Mutations in a minibinder designed against a Lingula unguis PRELI domain protein

Target, PRELI domain-containing protein 1, mitochondrial-like (possibly a single domain of it): MKYTSLTATFPYAWEDFIKAFWKMFPNPYNPQVVVEDVLERNIQDGKLYTKRILVKSFANFPKWVETLLRGATRTCVIEESIVDVENRTFVTYVRNITQTAVVVEERCTYKSSTTSNSETECDRQAWATSGLWGVAAALETVAMREFVKDTELTNKGLLLTLQTLHGRT

Starting minibinder, 86 residues: MRRRFFNFLNNEEEIKYIPLKLGERYLRYKNNRRRYDDDFDDYFGDYDSGDPSSRFLRDLAREDYSPSERTFKTFLEVFREYFRRR

Predicted starting complex, target first:
């Protein structure tokens, strides 16, 4: 199992950030997101619960990984999330579901900055786990590198969407 | 802290039903587009009691991912490939 923790700060208020989060795809930074749909959505006790599904396309795996995956270039990702307006927190959990060689799990927390109501802080944790004997550590390392690259692109896509919707930096 | 919030997709059997759910959503949207917007307002309208927090949540929930035929077929292709390999 491989683990990483990443932090980011966005110069936008939490409410503006949450509005942008749901509108970000498609955008030029995230061509790997092929399609998305919402499986379930409901409001209970002042919270918005969402289950979202995406197809992501992977084009830059090492040859030995492509062989392991039998040339599969796309996978589904499921996202569970809670928007809590009273606490101004947004928490997501993400996992791939149509690929079994390596499982990547992600948990994010988006909250209003403690030092500024005009900023949103993101705490991201991820786990890559493979059970494939002989190659598990190498495959987890590759999956984690791709996760970090995807995160950087996602953050750029979010910033672009925030700028488009709200017109400032 | 838990990594997951819901007891969703704990096993392969739950994954089998996702394509059916996507298909039901696509057909509902395709056949009832105008009523979909009206049904949404009826279902979530009670949360809009003038409270800003309730309005914020309702407006977020109203943002619709309009499932297209291309979107549905793309999901089906990925699930078909997944099930074929198993």
């Amino acid at each position: 199992m491989k683990y990483t923790s990443l932090t980011a700060t966005f110069p936008y208020a939490w409410e503006d950030f949450i509005k942008a989060f749901w509108k970000m795809f498609p955008n030029p930074y995230n061509p790997q997101v092929v399609v998305e749909d919402v499986l379930e959505r409901n409001i209970q006790d002042g919270k918005l619960y969402t289950k979202r599904i995406l197809v992501k396309s992977f084009a830059n795996f090492p040859k030995w990984v492509e062989t392991l995956l039998r040339g599969a270039t796309r996978t589904c990702v499921i996202e569970e999330s809670i928007v809590d307006v009273e606490n101004r927190t947004f928490v997501t959990y993400v996992r791939n579901i149509t690929q079994t060689a390596v499982v990547v799990e992600e948990r994010c927390t988006y909250k209003s900055s403690t030092t500024s109501n005009s900023e949103t802080e993101c705490d991201r944790q991820a786990w890559a786990t493979s059970g494939l004997w002989g190659v598990a550590a190498a495959l987890e390392t590759v999956a984690m590198r791709e996760f970090v690259k995807d995160t950087e692109l996602t953050n750029k896509g979010l910033l672009l969407t925030l700028q488009t919707l709200h017109g400032r930096t | 802290m838990r990594r997951r919030f819901f007891n969703f997709l704990n096993n392969e059997e739950e994954i089998k039903y996702i394509p059916l759910k996507l298909g039901e959503r696509y057909l509902r949207y395709k056949n009832n587009r105008r009523r979909y917007d009206d049904d949404f307002d009826d279902y979530f309208g009670d949360y809009d009691s003038g409270d800003p927090s309730s309005r914020f949540l309702r407006d977020l929930a109203r943002e619709d991912y309009s499932p297209s035929e291309r979107t549905f077929k793309t999901f089906l292709e990925v699930f078909r490939e997944y099930f074929r390999r198993r």

The target site comprised a helical patch from Trp14 to Lys23 and a set of strands bearing both hydrophobic and charged side chains. The binder met it with an N-terminal loop and four helices. All structures and binding effects described here were computed and would need to be confirmed by experiment. Each design was made from, and compared with, the best so far, called the working design.

Design 1. F5K+F6N+F8W+R85L was predicted to bind worse than the starting sequence. Binder Phe5 had rested against target Ile82, Tyr93 and their neighbours, and Phe6 against target Tyr49 and Glu80; neither polar replacement held a steady contact. Trp8 kept target Glu80 but lost Ile78, while Leu85 exchanged a hydrogen bond to the backbone of target Thr98 for contact with target Arg70. Reduced packing by the N-terminal loop may have contributed, but no single mutation could be blamed.

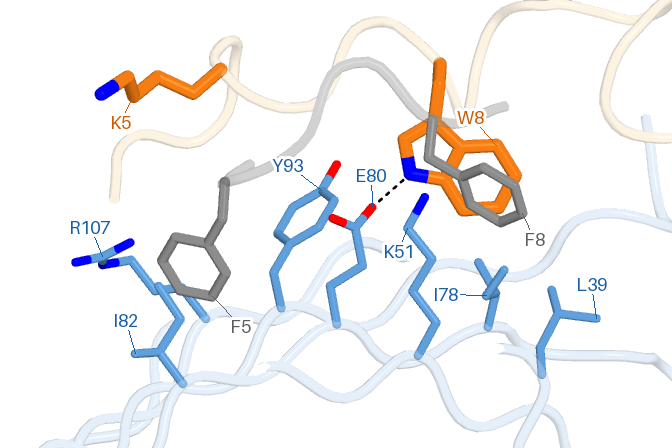
F8W and F5K near target Glu80, Ile82 and Tyr93, with old side chains in gray, new ones in orange and target residues in blue. Here and below, any dashes link polar atoms that lie close in one sampled model; the discussion ignores those that don't recur across predictions.

Design 2. L60R+E77Y was predicted to bind far more weakly, and no reliable bound arrangement emerged. Binder Leu60, in helix 3, had nestled among target Ile18, Lys19 and Leu48, and Glu77, in helix 4, had formed a salt bridge with target Arg74. Arginine would put a positive charge in a largely hydrophobic spot beside a lysine, and tyrosine could not maintain the salt bridge. Either could have mattered.

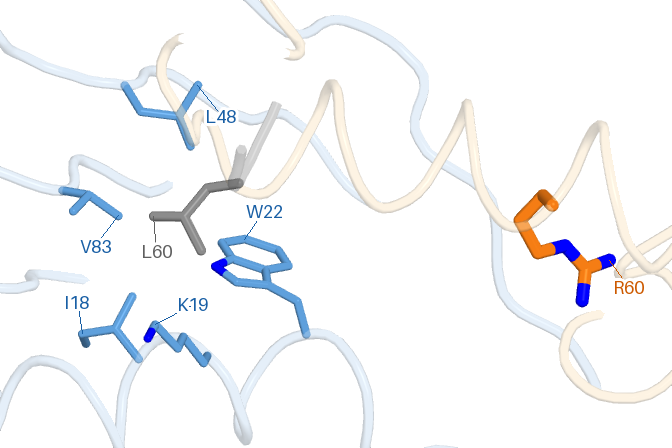
L60R, overlaid on the earlier design's pose, with target Ile18, Lys19, Trp22 and Leu48.

Design 3. With E63I, predicted affinity rose. Binder Glu63, in the loop after helix 3, had formed a salt bridge with target Lys23. Isoleucine gave that up but still lay against the lysine, added contact with target Trp22, and made a backbone hydrogen bond to target Arg41. Covering the indole ring and the lysine's aliphatic stem was apparently worth more than the ion pair. This became the working design.

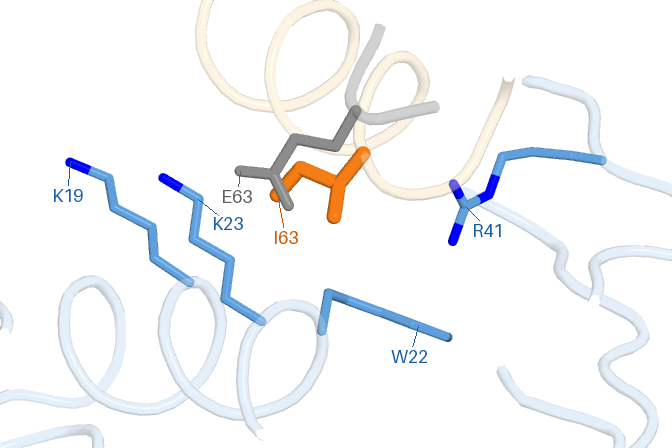
E63I with target Lys19, Trp22, Lys23 and Arg41.

Design 4. I15M+D64N was predicted to bind more tightly. In binder helix 1, Ile15 had only grazed target Ile97, whereas the longer methionine packed against it. Binder Asp64 had sat near the like-charged target Glu36; neutral asparagine instead formed hydrogen bonds with that glutamate and the backbone of target Trp22. Better reach and relief of repulsion were both plausible causes, though they were not separated. Both mutations were carried forward.

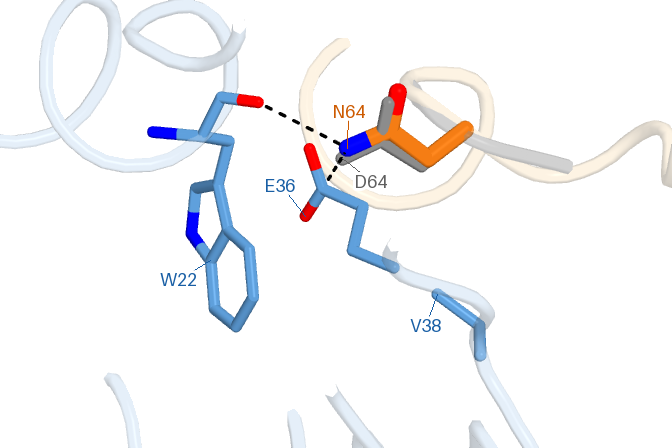
D64N with target Trp22, Glu36 and Val38.

Design 5. R2K+F8N+E14V+S53A was expected to be a weaker binder and was discarded. Binder Glu14 had formed a salt bridge with target Arg95, which valine replaced with packing against target Ile97. Lys2 gained a backbone hydrogen bond to target Arg107, while positions 8 and 53 had little contact before or after. The lost salt bridge was a possible cause, although binder Phe5, Phe6 and Ala61 also lost contacts.

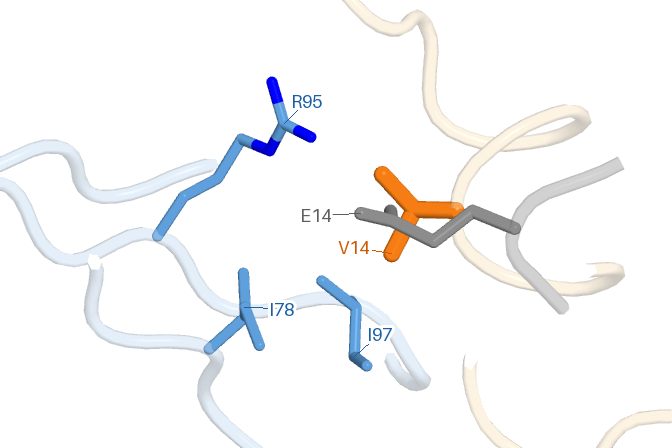
E14V with target Ile78, Arg95 and Ile97.

Design 6. For F6K+Y17H+L57F+R58N, predicted affinity fell sharply. Lys6 lost the packing of binder Phe6 against target Tyr49, Thr50, Lys51 and Glu80, and His17 lost the hydrogen bond from Tyr17 to target Glu40. Position 58 had been peripheral. Phe57 retained the leucine's contacts with target Ile43, Gly46, Lys47 and Val85 and added Leu48. The larger ring might have fitted poorly, but the contacts did not establish why the decline was so large.

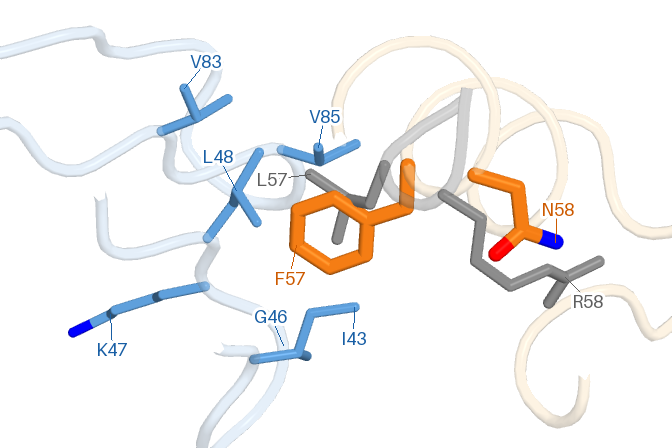
L57F and R58N with target Ile43, Lys47, Leu48 and Val85.

Design 7. R4F+Y43K+Y47H+T71A was predicted to bind better. Binder Arg4 had paired with target Glu80 but also lay near the like-charged target Arg95; phenylalanine shed both interactions and kept the contact with target Tyr93. In helix 2, Tyr43 had leaned on target Asn42, whereas lysine hydrogen-bonded to it and to the backbone of target Arg41. Ala71 kept target Val35 but lost Asp37, and position 47 made no steady contact either way. Less repulsion and the new hydrogen bonds may both have helped. All four mutations entered the working design.

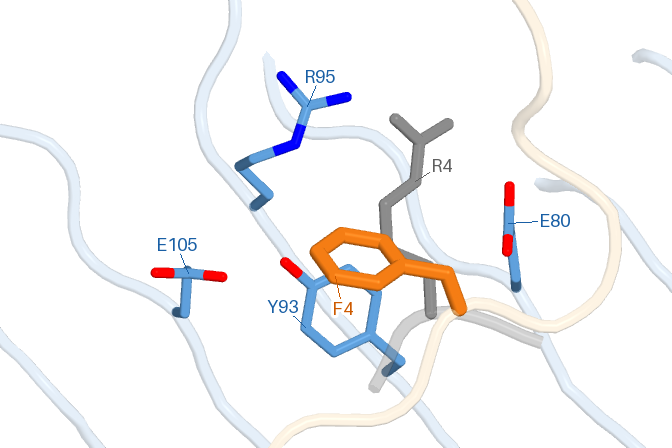
R4F with target Glu80, Tyr93, Arg95 and Glu105.

Design 8. R58W+Y65V was predicted to bind more weakly. Tryptophan, like the arginine before it, scarcely reached target Ile43. Binder Tyr65 had lain against target Arg41, a natural partner for an aromatic ring, and the short valine nearly lost that contact. Binder Ala61 also stopped packing against this arginine, and Asn64 lost its hydrogen bond to target Glu36. The pattern suggested a loosened loop after helix 3.

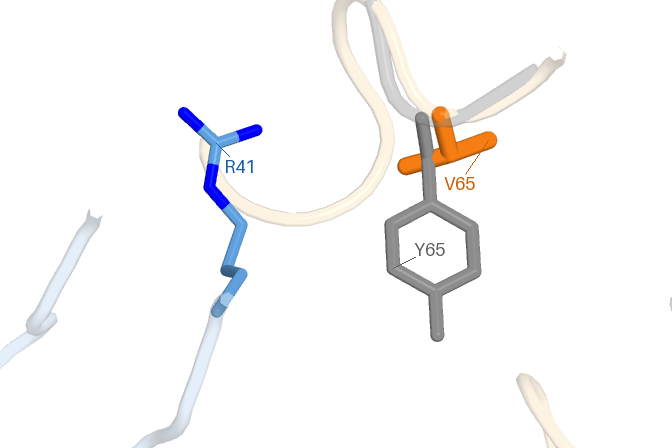
Y65V beside target Arg41.

Design 9. F5D+R70K left predicted affinity about the same and was not adopted. Aspartate lost the contacts of binder Phe5 with target Glu80, Ser81 and Ile82. Lys70, in helix 4, traded a hydrogen bond to the backbone of target Val34 for packing against target Val35. Binder Phe6 moved onto target Ile82, and Asn7 bonded to target Glu40, so the N-terminal loop may have compensated by rearranging.

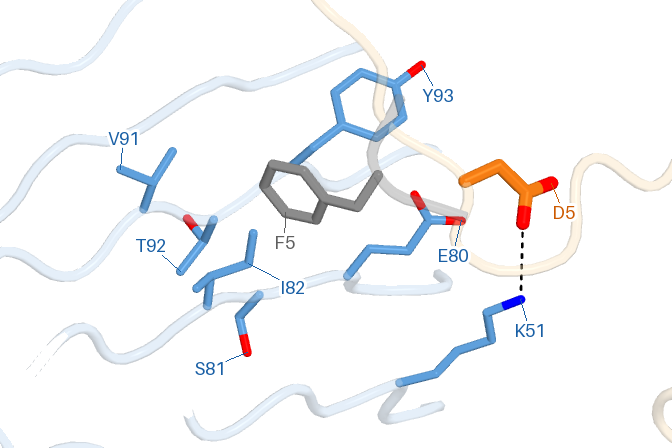
F5D with target Glu80, Ser81, Ile82 and Tyr93.

Design 10. R70M+F75R was expected to be a much weaker binder. Binder Phe75 had spread across the target strands, touching Val35, Glu36, Asp37, Ile53, Leu54, Val55 and Cys76. Arginine formed a salt bridge with Asp37 but otherwise kept only Val35. Met70 touched target Pro26 in place of bonding to Val34, and binder Ala71 and Thr74 also lost packing. Removal of the ring from this hydrophobic surface was the likelier cause, though it was not tested alone.

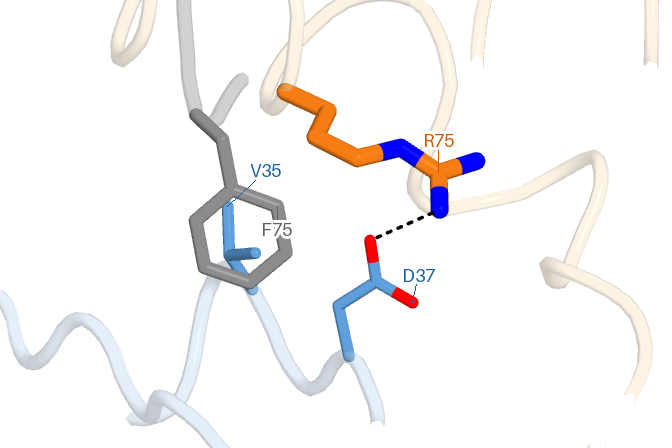
F75R with target Val35 and Asp37, the old binder overlaid on the new pose.

Design 11. F6L made no appreciable difference to predicted binding. In the working design, binder Phe6 only brushed target Glu80, whereas leucine packed against that residue and target Tyr93. The added contact brought no evident benefit, and phenylalanine was retained.

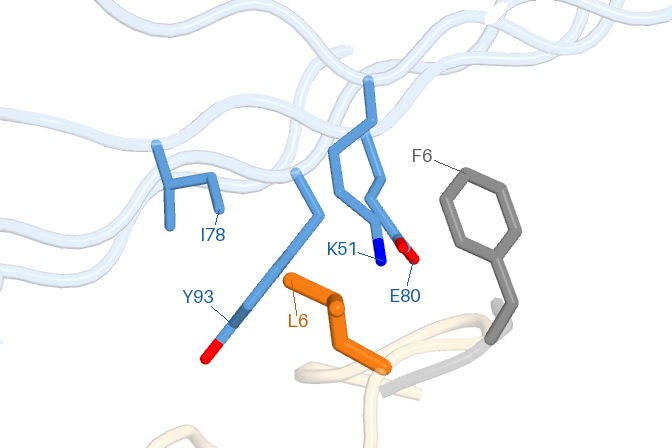
F6L with target Lys51, Ile78, Glu80 and Tyr93, the old binder overlaid on the new pose.

Design 12. R70K alone was predicted to bind about as well as the working design. The binder lysine again rested on target Val35 instead of bonding to the backbone of Val34. Either long basic side chain seemed acceptable, and arginine stayed. This also implied that R70K had not masked a large cost of F5D in design 9.

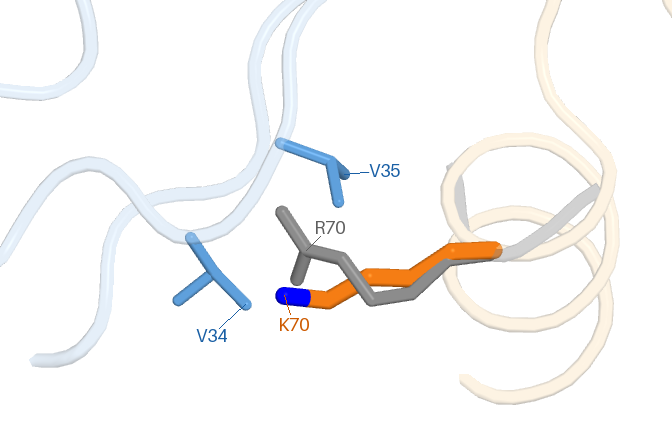
R70K with target Val34 and Val35.

Design 13. With Y17F, predicted affinity was essentially unchanged, and the mutation was not kept. Removing the hydroxyl from binder Tyr17 eliminated its hydrogen bond to target Glu40; binder Arg2 also lost its salt bridge with target Glu105. Both appeared dispensable, perhaps because water could satisfy the same groups. Loss of the Tyr17 bond was therefore unlikely to explain design 6.

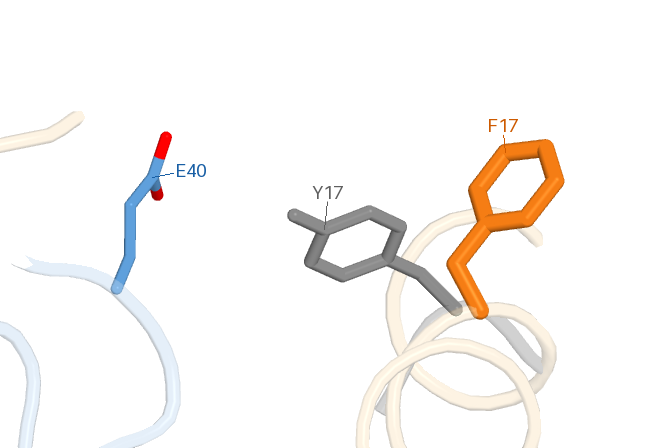
Y17F beside target Glu40.

Design 14. Y17F+R70K was expected to be neither a stronger nor a weaker binder. The hydrogen bonds to target Glu40 and Val34 were both absent, while binder Lys70 touched target Val35 and Leu9 gained contact with target Ile78. The mutations were tolerated together as they had been separately, and the working design stood.

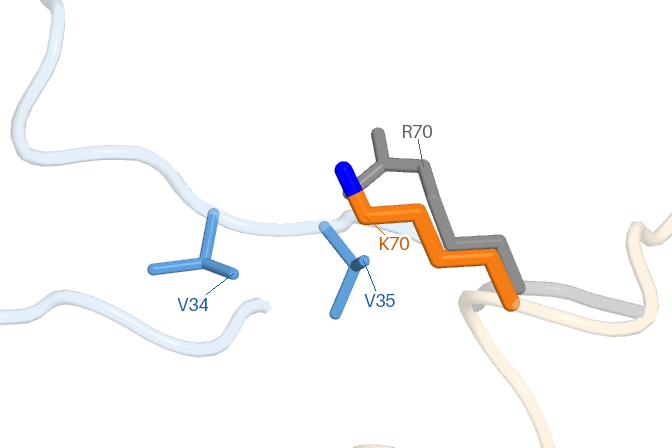
R70K with target Val34 and Val35.

Design 15. M1R+R3Q+F6R+F79M was predicted to bind worse. The first three binder positions had made only glancing contacts; afterwards Arg1 lay against target Trp127, while Gln3 and Arg6 had no steady partner. In helix 4, Phe79 had packed against target Ile53, Cys76 and Thr98, and methionine held none of these. The flexible chain may have covered that surface less well than the ring, although binder Arg2 and Leu57 lost contacts too.

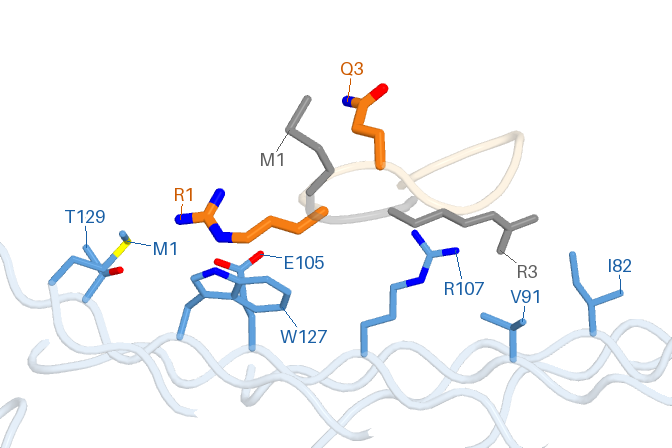
M1R and R3Q with target Glu105, Arg107 and Trp127.

Design 16. L60I was predicted to bind comparably and was not adopted. Like binder Leu60, isoleucine touched target Ile18, Lys19 and Leu48, but it exchanged target Val83 for Trp22. The site apparently accepted another aliphatic residue of the same size, consistent with the suspicion that charge at this position had hurt design 2.

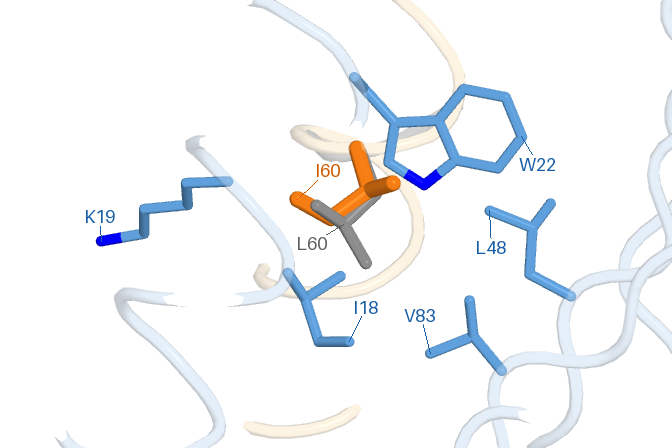
L60I with target Ile18, Lys19, Trp22, Leu48 and Val83.

Design 7 was the best overall. It carried R4F+I15M+Y43K+Y47H+E63I+D64N+T71A and was predicted to bind far better than the starting minibinder, with a confidently modelled interface.

Final sequence: MRRFFFNFLNNEEEMKYIPLKLGERYLRYKNNRRRYDDDFDDKFGDHDSGDPSSRFLRDLARINYSPSERAFKTFLEVFREYFRRR

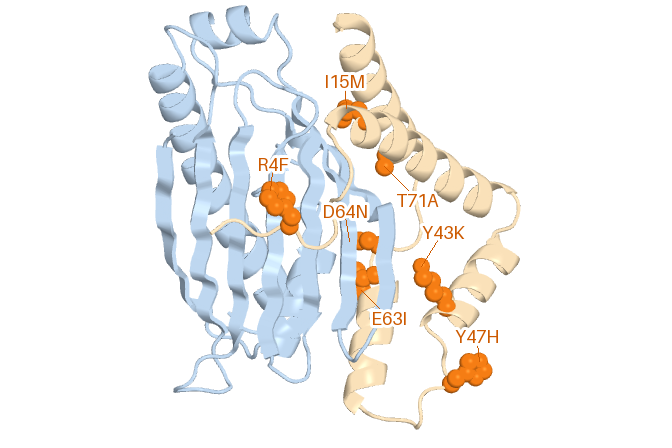
The final complex, with the target in pale blue, the binder in pale orange and side chains that differ from the start as orange spheres.

The predictions favored hydrophobic coverage of two target surfaces. On the strands around target Val35, Ile53, Val55 and Cys76, they favored aromatic binder residues at positions 75 and 79, supported by Val78. Around target Ile18, Trp22, Leu48 and Val85, they favored leucine or isoleucine at binder position 60, flanked by Phe56 and Leu57. Isoleucine at position 63, against target Trp22 and Lys23, was the only gain traced to a single mutation.

Around these surfaces, and on evidence from combined mutations, the predictions favored binder Met15 reaching target Ile97, a neutral hydrogen-bond donor at position 64 beside target Glu36, Lys43 at target Asn42, and aromatic residues at positions 4 and 65 against target Tyr93 and Arg41. They also favored keeping binder Glu14 and Glu77 opposite target Arg95 and Arg74. Binder positions 5, 6, 17 and 70 tolerated some substitution, although every design with a polar residue at position 6 had lower predicted affinity. The features to avoid appeared to be like charges facing each other, loss of the helix 4 rings, and arginine in the hydrophobic sites, even where it could form a salt bridge.